Researcher: One lysine, on a loop of the MoaD/ThiS family protein from a Thorarchaeota archaeon, is surrounded by aromatic, acidic and basic side chains from a designed antibody Fv. How does it fit into the site?

The target sequence is MSASSLGEAMSEIIRKQMIRRVIVEEAKTVAELLAELEISMDHIVLVDGKKVSSDFVLRMEDNVVVLPKIAGG

The starting Fv is VH: QVQLVQSGAEVKKPGASVKVSCKGSGYTSDYYIYHWVRQAPGQRLEWIGEIIVVILQLRYNQKFKGRVTLTVDISASTAYMELSSLRSEDTAVYYCARQDIGDDYLEIWGQGTLVTVSS VL: DVVMTQSPLSLPVTPGEPASISCRSSQSVVYDKSNTRLNWYLQKPGQSPQLLIYGVSNRASGVPDRFSGSGSGTDFTLKISRVEAEDVGVYYCMQSVYLPETFGQGTKVEIK

Predicted complex (target, then binder):
Amino acid sequence: MSASSLGEAMSEIIRKQMIRRVIVEEAKTVAELLAELEISMDHIVLVDGKKVSSDFVLRMEDNVVVLPKIAGG
Amino acid sequence: QVQLVQSGAEVKKPGASVKVSCKGSGYTSDYYIYHWVRQAPGQRLEWIGEIIVVILQLRYNQKFKGRVTLTVDISASTAYMELSSLRSEDTAVYYCARQDIGDDYLEIWGQGTLVTVSS
Amino acid sequence: DVVMTQSPLSLPVTPGEPASISCRSSQSVVYDKSNTRLNWYLQKPGQSPQLLIYGVSNRASGVPDRFSGSGSGTDFTLKISRVEAEDVGVYYCMQSVYLPETFGQGTKVEIK
């Protein structure tokens, strides 16, 4: 494994550790959730695999995943 | 300039399985959703399922659940669809399409793979 | 399944004339507050589908401004202000709110 490949592997490990599956205990917006988790608005939030905006109201039954946004995307 | 290149046409007997590959050019990433869509002769496009690579979340059209397996090899930038217990009505062109996880649309499509099921 | 119904299914047009394609969903395809997951694809003869319009009215990269989309709720329209020979093919609307994601029957646009 080259030094470049090792650096890439470490970056991937850190990024994957920032992925959070969240259980929402009461209705709240994506913006409110991110603020509670002390996460900036530079994240992508998925509800049942679909991206939602900061205004979206999350509910207890939603399958919520918070992903760090990557460059260019 | 991302392209999706699919494996070649296949001819299968009823009861067999087929595995179609879909290789992306250039870049390795897991912030993609790979979709599979088919089109039988003279018919509309039909969604088969998707895999959200970064979280390995799979969703299927219930019509195909139990017969379809979607996988991805991230290091090879290749998605796979395997369809088992083939029937003649499975004869179709099978497309892969890639969606960036932050988008709501399928902008990049493979060239299609004809699968013919006949005895 | 959400049924997507297109009209007409066959649309012969004279070059330079406008064309209009209707798409109706059996239920609302609004997923969040300002995000309607209704897209339009064109499949030219012998080709893969290509994205034309996403989110009801947004043109994909490289799509000429003679293409426009509109609508809300369950009723959507794709318009071509001046049809050109390169516009022939089958047009599909697609919803991606509910599983399975579903396409309309297609509208075959051809030069008469």

Modeller: That is target K50. I use HC and LC for the binder's heavy and light chains, each numbered sequentially, and residues without a chain label belong to the target. K50 forms a salt bridge with LC E101 and lies against LC Y31 and LC R37. The heavy chain covers a hydrophobic surface that includes I44, L46, V65 and L67. All structures and binding effects here are computed predictions, not experimental measurements. Each variant is compared with the reference, the best design so far.

Researcher: Would you expect HC Y31F to destabilise the complex?

Modeller: Yes, it is predicted to. This CDR-H1 tyrosine rests against R15, I44, L67, P68 and I70 and hydrogen-bonds to the P68 backbone. Phenylalanine lacks the hydroxyl, which suggests that bond matters, though the variant cannot be placed reliably. Tyrosine stays.

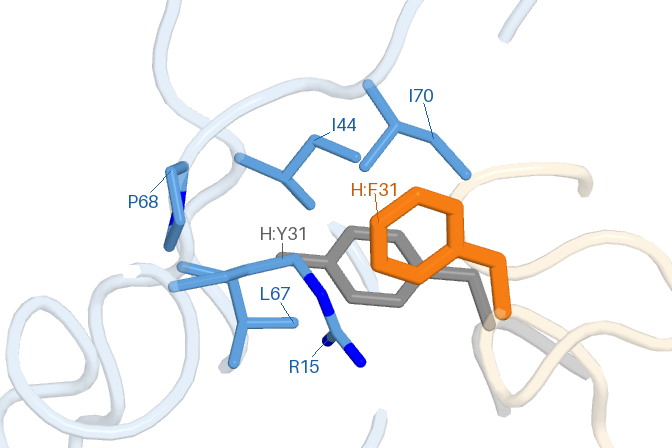
HC Y31F laid onto the earlier pose, with the old side chain gray, the new one orange, and target R15, I44, L67, P68 and I70 blue. Throughout, dashed lines are the polar contacts of just the one model drawn; the text counts only contacts that most of the models share.

Researcher: Is binding lost with HC I101Y?

Modeller: Predicted binding declines, so isoleucine stays. It sits in CDR-H3 against L46, pairing two aliphatic side chains. The variant's pose is uncertain, but a larger ring with a polar tip may fit poorly there.

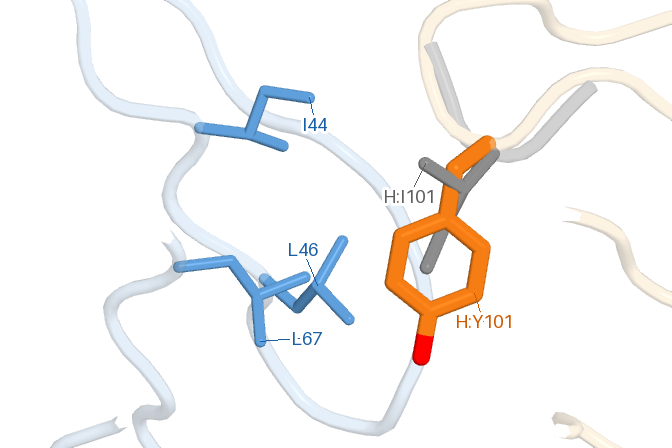
HC I101Y laid onto the earlier pose, with target I44, L46 and L67.

Researcher: Does LC K33G weaken or strengthen the association?

Modeller: It does neither appreciably in the prediction. Glycine gives up this CDR-L1 lysine's salt bridge to D55, so the pair seems to contribute little, as is common when water competes for the charges. The reference is unchanged.

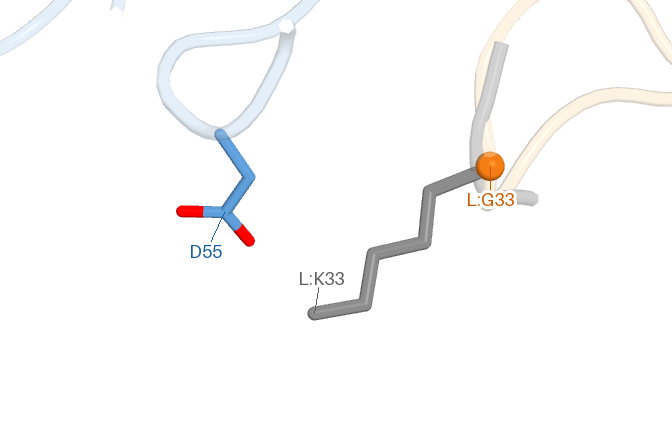
LC K33G with target D55.

Researcher: Does HC Q57M bring stronger binding than the reference?

Modeller: Yes, stronger binding is predicted, and the substitution is carried forward. Both glutamine and methionine at this CDR-H2 position only graze D48, G49 and N63. Methionine is less polar, but the contacts do not explain the gain.

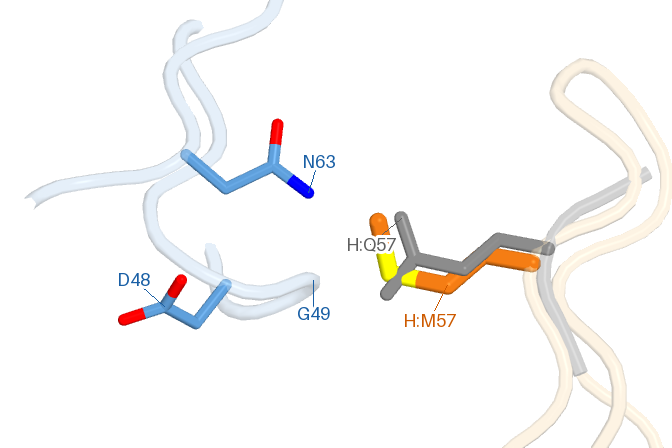
HC Q57M with target D48, G49 and N63.

Researcher: What verdict would you give HC I55H?

Modeller: Very unfavourable: predicted binding drops sharply, and isoleucine stays. Its side chain, in CDR-H2, meets V65 while its backbone hydrogen-bonds to R21. There is no dependable pose with histidine. A polar ring may suit this hydrophobic spot badly and disturb the backbone bond too.

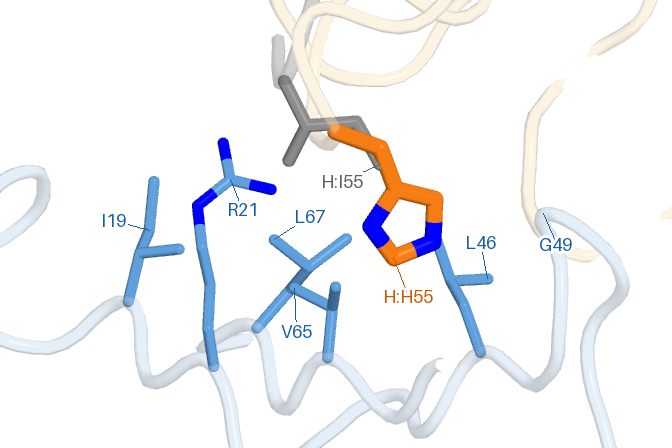
HC I55H laid onto the earlier pose, with target I19, R21, L46, G49, V65 and L67.

Researcher: Would you expect LC R37P to destabilise the complex?

Modeller: Yes, the modelled complex is less stable, so arginine remains. Despite sharing K50's charge, it lies against that lysine and hydrogen-bonds to the K51 backbone. Proline makes no lasting contact, and the binder shifts. The lost reach or proline's constrained backbone could be responsible.

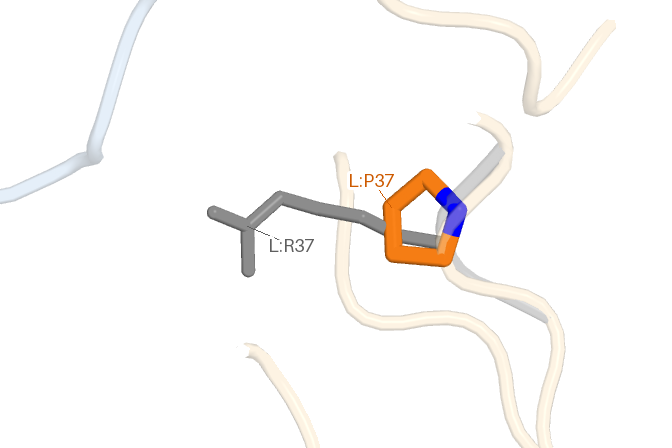
LC R37P, with the old binder laid onto the new pose.

Researcher: Is binding lost with LC S34R?

Modeller: No, it is predicted to stay about level. Serine only brushes S53, whereas arginine reaches D55 and forms a salt bridge. HC Y31 also picks up contact with R15. Added contacts need not bring a benefit, and the substitution is not kept.

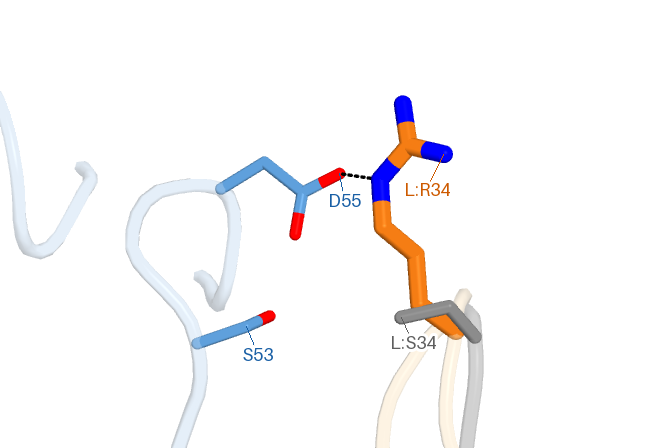
LC S34R with target S53 and D55.

Researcher: Does HC I101W/LC K33R weaken or strengthen the association?

Modeller: It greatly weakens the predicted association, and neither change is kept. In the reference, HC I101 meets L46 and LC K33 only skims D55. The variant has no trustworthy pose. Given the earlier tyrosine result, I suspect bulk at HC 101, but the two effects are not separated.

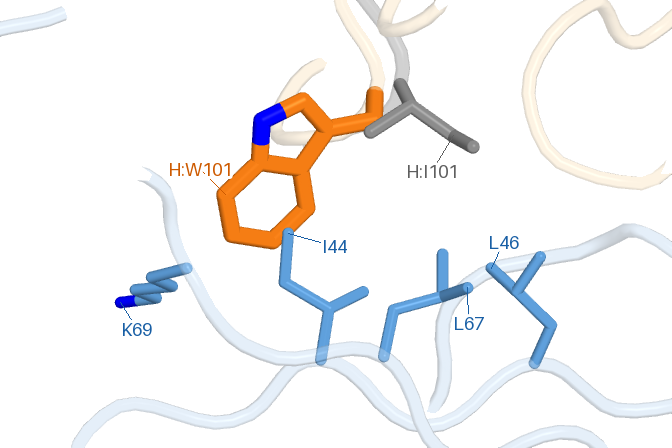
HC I101W laid onto the earlier pose, with target I44, L46, L67 and K69.

Researcher: Does LC V30L give stronger binding than the reference?

Modeller: No, computed binding roughly matches it, so valine stays. Neither side chain at this CDR-L1 position engages the target consistently. HC Y31 gains contact with R15 here too, again without evident benefit.

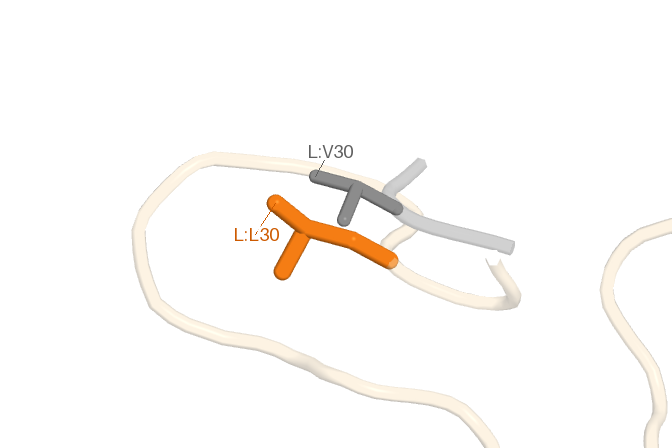
A close-up of LC V30L.

Researcher: What is your verdict on HC R59H/LC D32T?

Modeller: Unfavourable: expected binding goes down, and both are dropped. HC R59 touches D48 and bonds to its backbone, while histidine holds no stable contact. LC D32 hydrogen-bonds to S53 and leans on F56, while threonine merely grazes M18. The binder moves, losing HC I55's packing with V65 and that of LC Y31 and LC R37 with K50. Either original residue, or both, may help set its orientation.

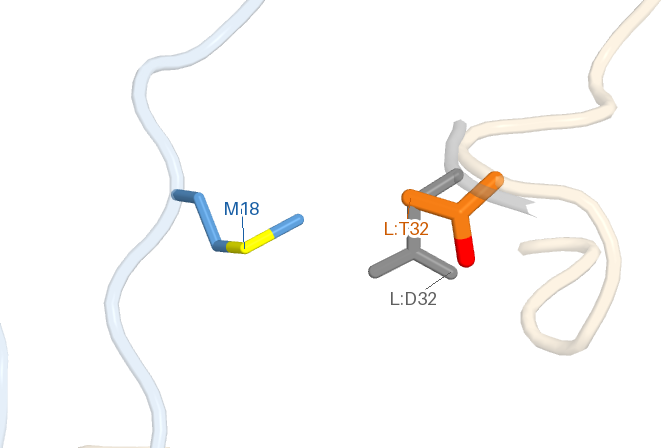
LC D32T with target M18, the old binder laid onto the new pose.

Researcher: Would you expect LC Y31F/R37Y to destabilise the complex?

Modeller: Yes, lower stability is predicted, so the reference stands. Phenylalanine at LC 31 still meets K50 and V52, but loses F56 and the hydrogen bond to the V47 backbone. Tyrosine at LC 37 preserves arginine's K50 packing and K51 backbone bond. Elsewhere, HC I55 gains contact with R21 and HC M57 with D48, while HC Y31 loses I44. The missing LC 31 hydroxyl is a plausible cause, but it is not isolated.

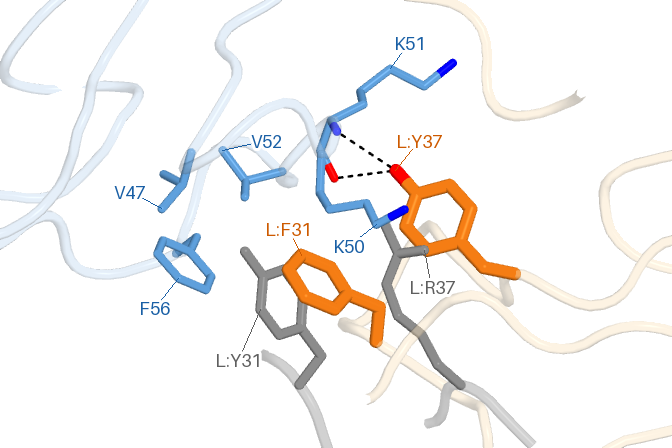
LC Y31F/R37Y with target V47, K50, K51, V52 and F56.

Researcher: Is binding lost with LC Y31W?

Modeller: No, a gain is predicted, and this becomes the reference. Tyrosine bonds to the V47 backbone and touches K50, V52 and F56. Tryptophan lies across V47, K50 and V52 and bonds to the K51 backbone, while HC G102 and LC R37 lose their bonds to K51. A broader ring that still donates a hydrogen bond seems to suit this loop.

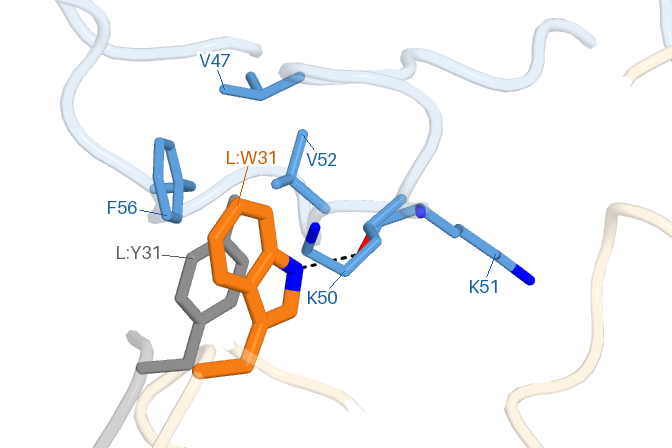
LC Y31W with target V47, K50, K51, V52 and F56.

Researcher: Does HC E50W/G102E weaken or strengthen the association?

Modeller: It strengthens the modelled association, and both are carried forward. At HC 50, glutamate has no persistent contact, whereas tryptophan settles against G49, whose backbone has no side chain to shield it. At HC 102, glycine hardly reaches K51, whereas glutamate lies along I44 and K51 and forms salt bridges with K51 and K69. HC V54 loses contact with L67, and HC R59 loses its D48 backbone bond but also its closeness to positively charged K50. New packing and charge pairing may both help, so neither substitution gets sole credit.

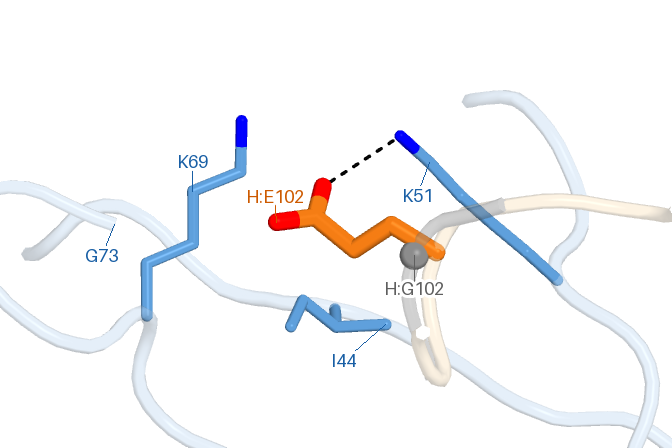
HC G102E with target I44, K51, K69 and G73.

Researcher: Does LC K33A bring stronger binding than the reference?

Modeller: No, predicted binding is about the same, and lysine stays. Alanine removes both the packing and the salt bridge with D55. As with glycine, that interaction looks dispensable.

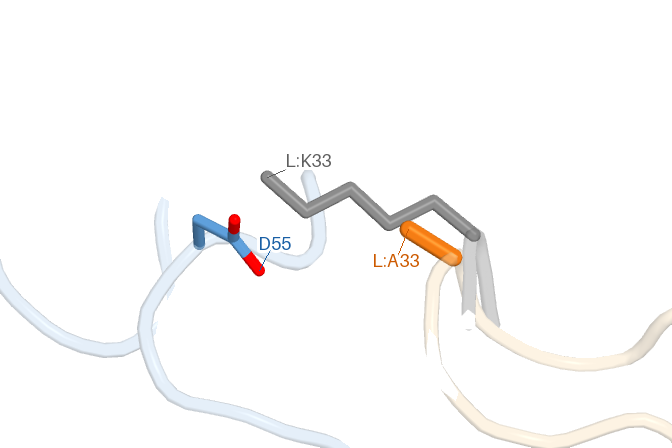
LC K33A with target D55.

Researcher: What verdict would you give HC E102T/LC W31I?

Modeller: Unfavourable: computed binding falls, and neither is adopted. Threonine at HC 102 keeps the I44 contact and bonds to K51 through its backbone, but loses the salt bridges. Isoleucine at LC 31 retains only F56, giving up V47, K50, V52 and the K51 backbone bond. HC V54 regains L67 and LC R37 its K51 bond, while the LC K33 bridge to D55 and the LC V97 backbone bond to K50 disappear. Lost charge, lost ring surface or both could explain the decline.

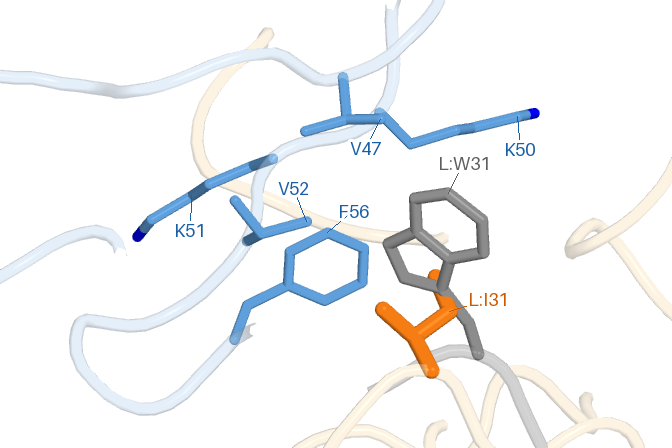
LC W31I with target V47, K50, K51, V52 and F56.

Researcher: Which design comes out best overall?

Modeller: The one carrying HC E50W/Q57M/G102E and LC Y31W. It is predicted to bind far better than the start, and its interface is modelled with confidence.

Its sequence is VH: QVQLVQSGAEVKKPGASVKVSCKGSGYTSDYYIYHWVRQAPGQRLEWIGWIIVVILMLRYNQKFKGRVTLTVDISASTAYMELSSLRSEDTAVYYCARQDIEDDYLEIWGQGTLVTVSS VL: DVVMTQSPLSLPVTPGEPASISCRSSQSVVWDKSNTRLNWYLQKPGQSPQLLIYGVSNRASGVPDRFSGSGSGTDFTLKISRVEAEDVGVYYCMQSVYLPETFGQGTKVEIK

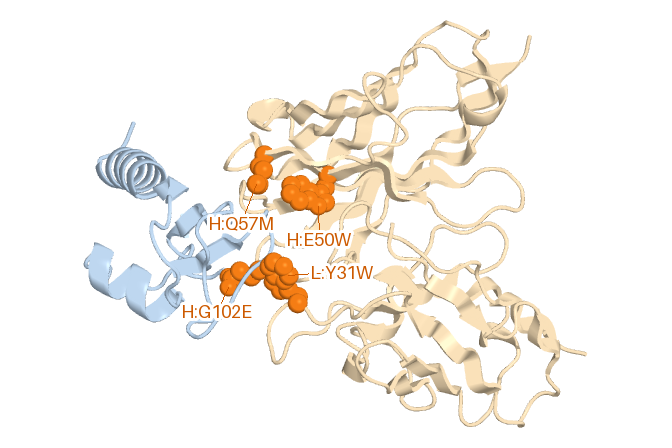
The whole final complex, with the target pale blue, the binder pale orange and the side chains that differ from the start as orange spheres.

Researcher: What does this target want from a binder?

Modeller: On the hydrophobic surface, the predictions favour isoleucine at HC 55 against I19 and V65, isoleucine at HC 101 against L46, and tyrosine at HC 31, which combines packing with a bond to the P68 backbone. Along the K50 loop they favour tryptophan at LC 31, a broad ring with a hydrogen-bond donor. Tryptophan at HC 50 over G49 and glutamate at HC 102 by K51 and K69 are favoured as a pair, and methionine at HC 57 for no clear structural reason.

They also support keeping LC R37 against K50 and, on joint evidence only, HC R59 by D48 and LC D32 by S53. HC D30 pairs with R15 and K16, though no variant probes it. Salt bridges to D55 appear to offer little. The predictions argue against bulky aromatics at HC 101, histidine at HC 55, proline at LC 37 and removing the hydroxyl from HC Y31.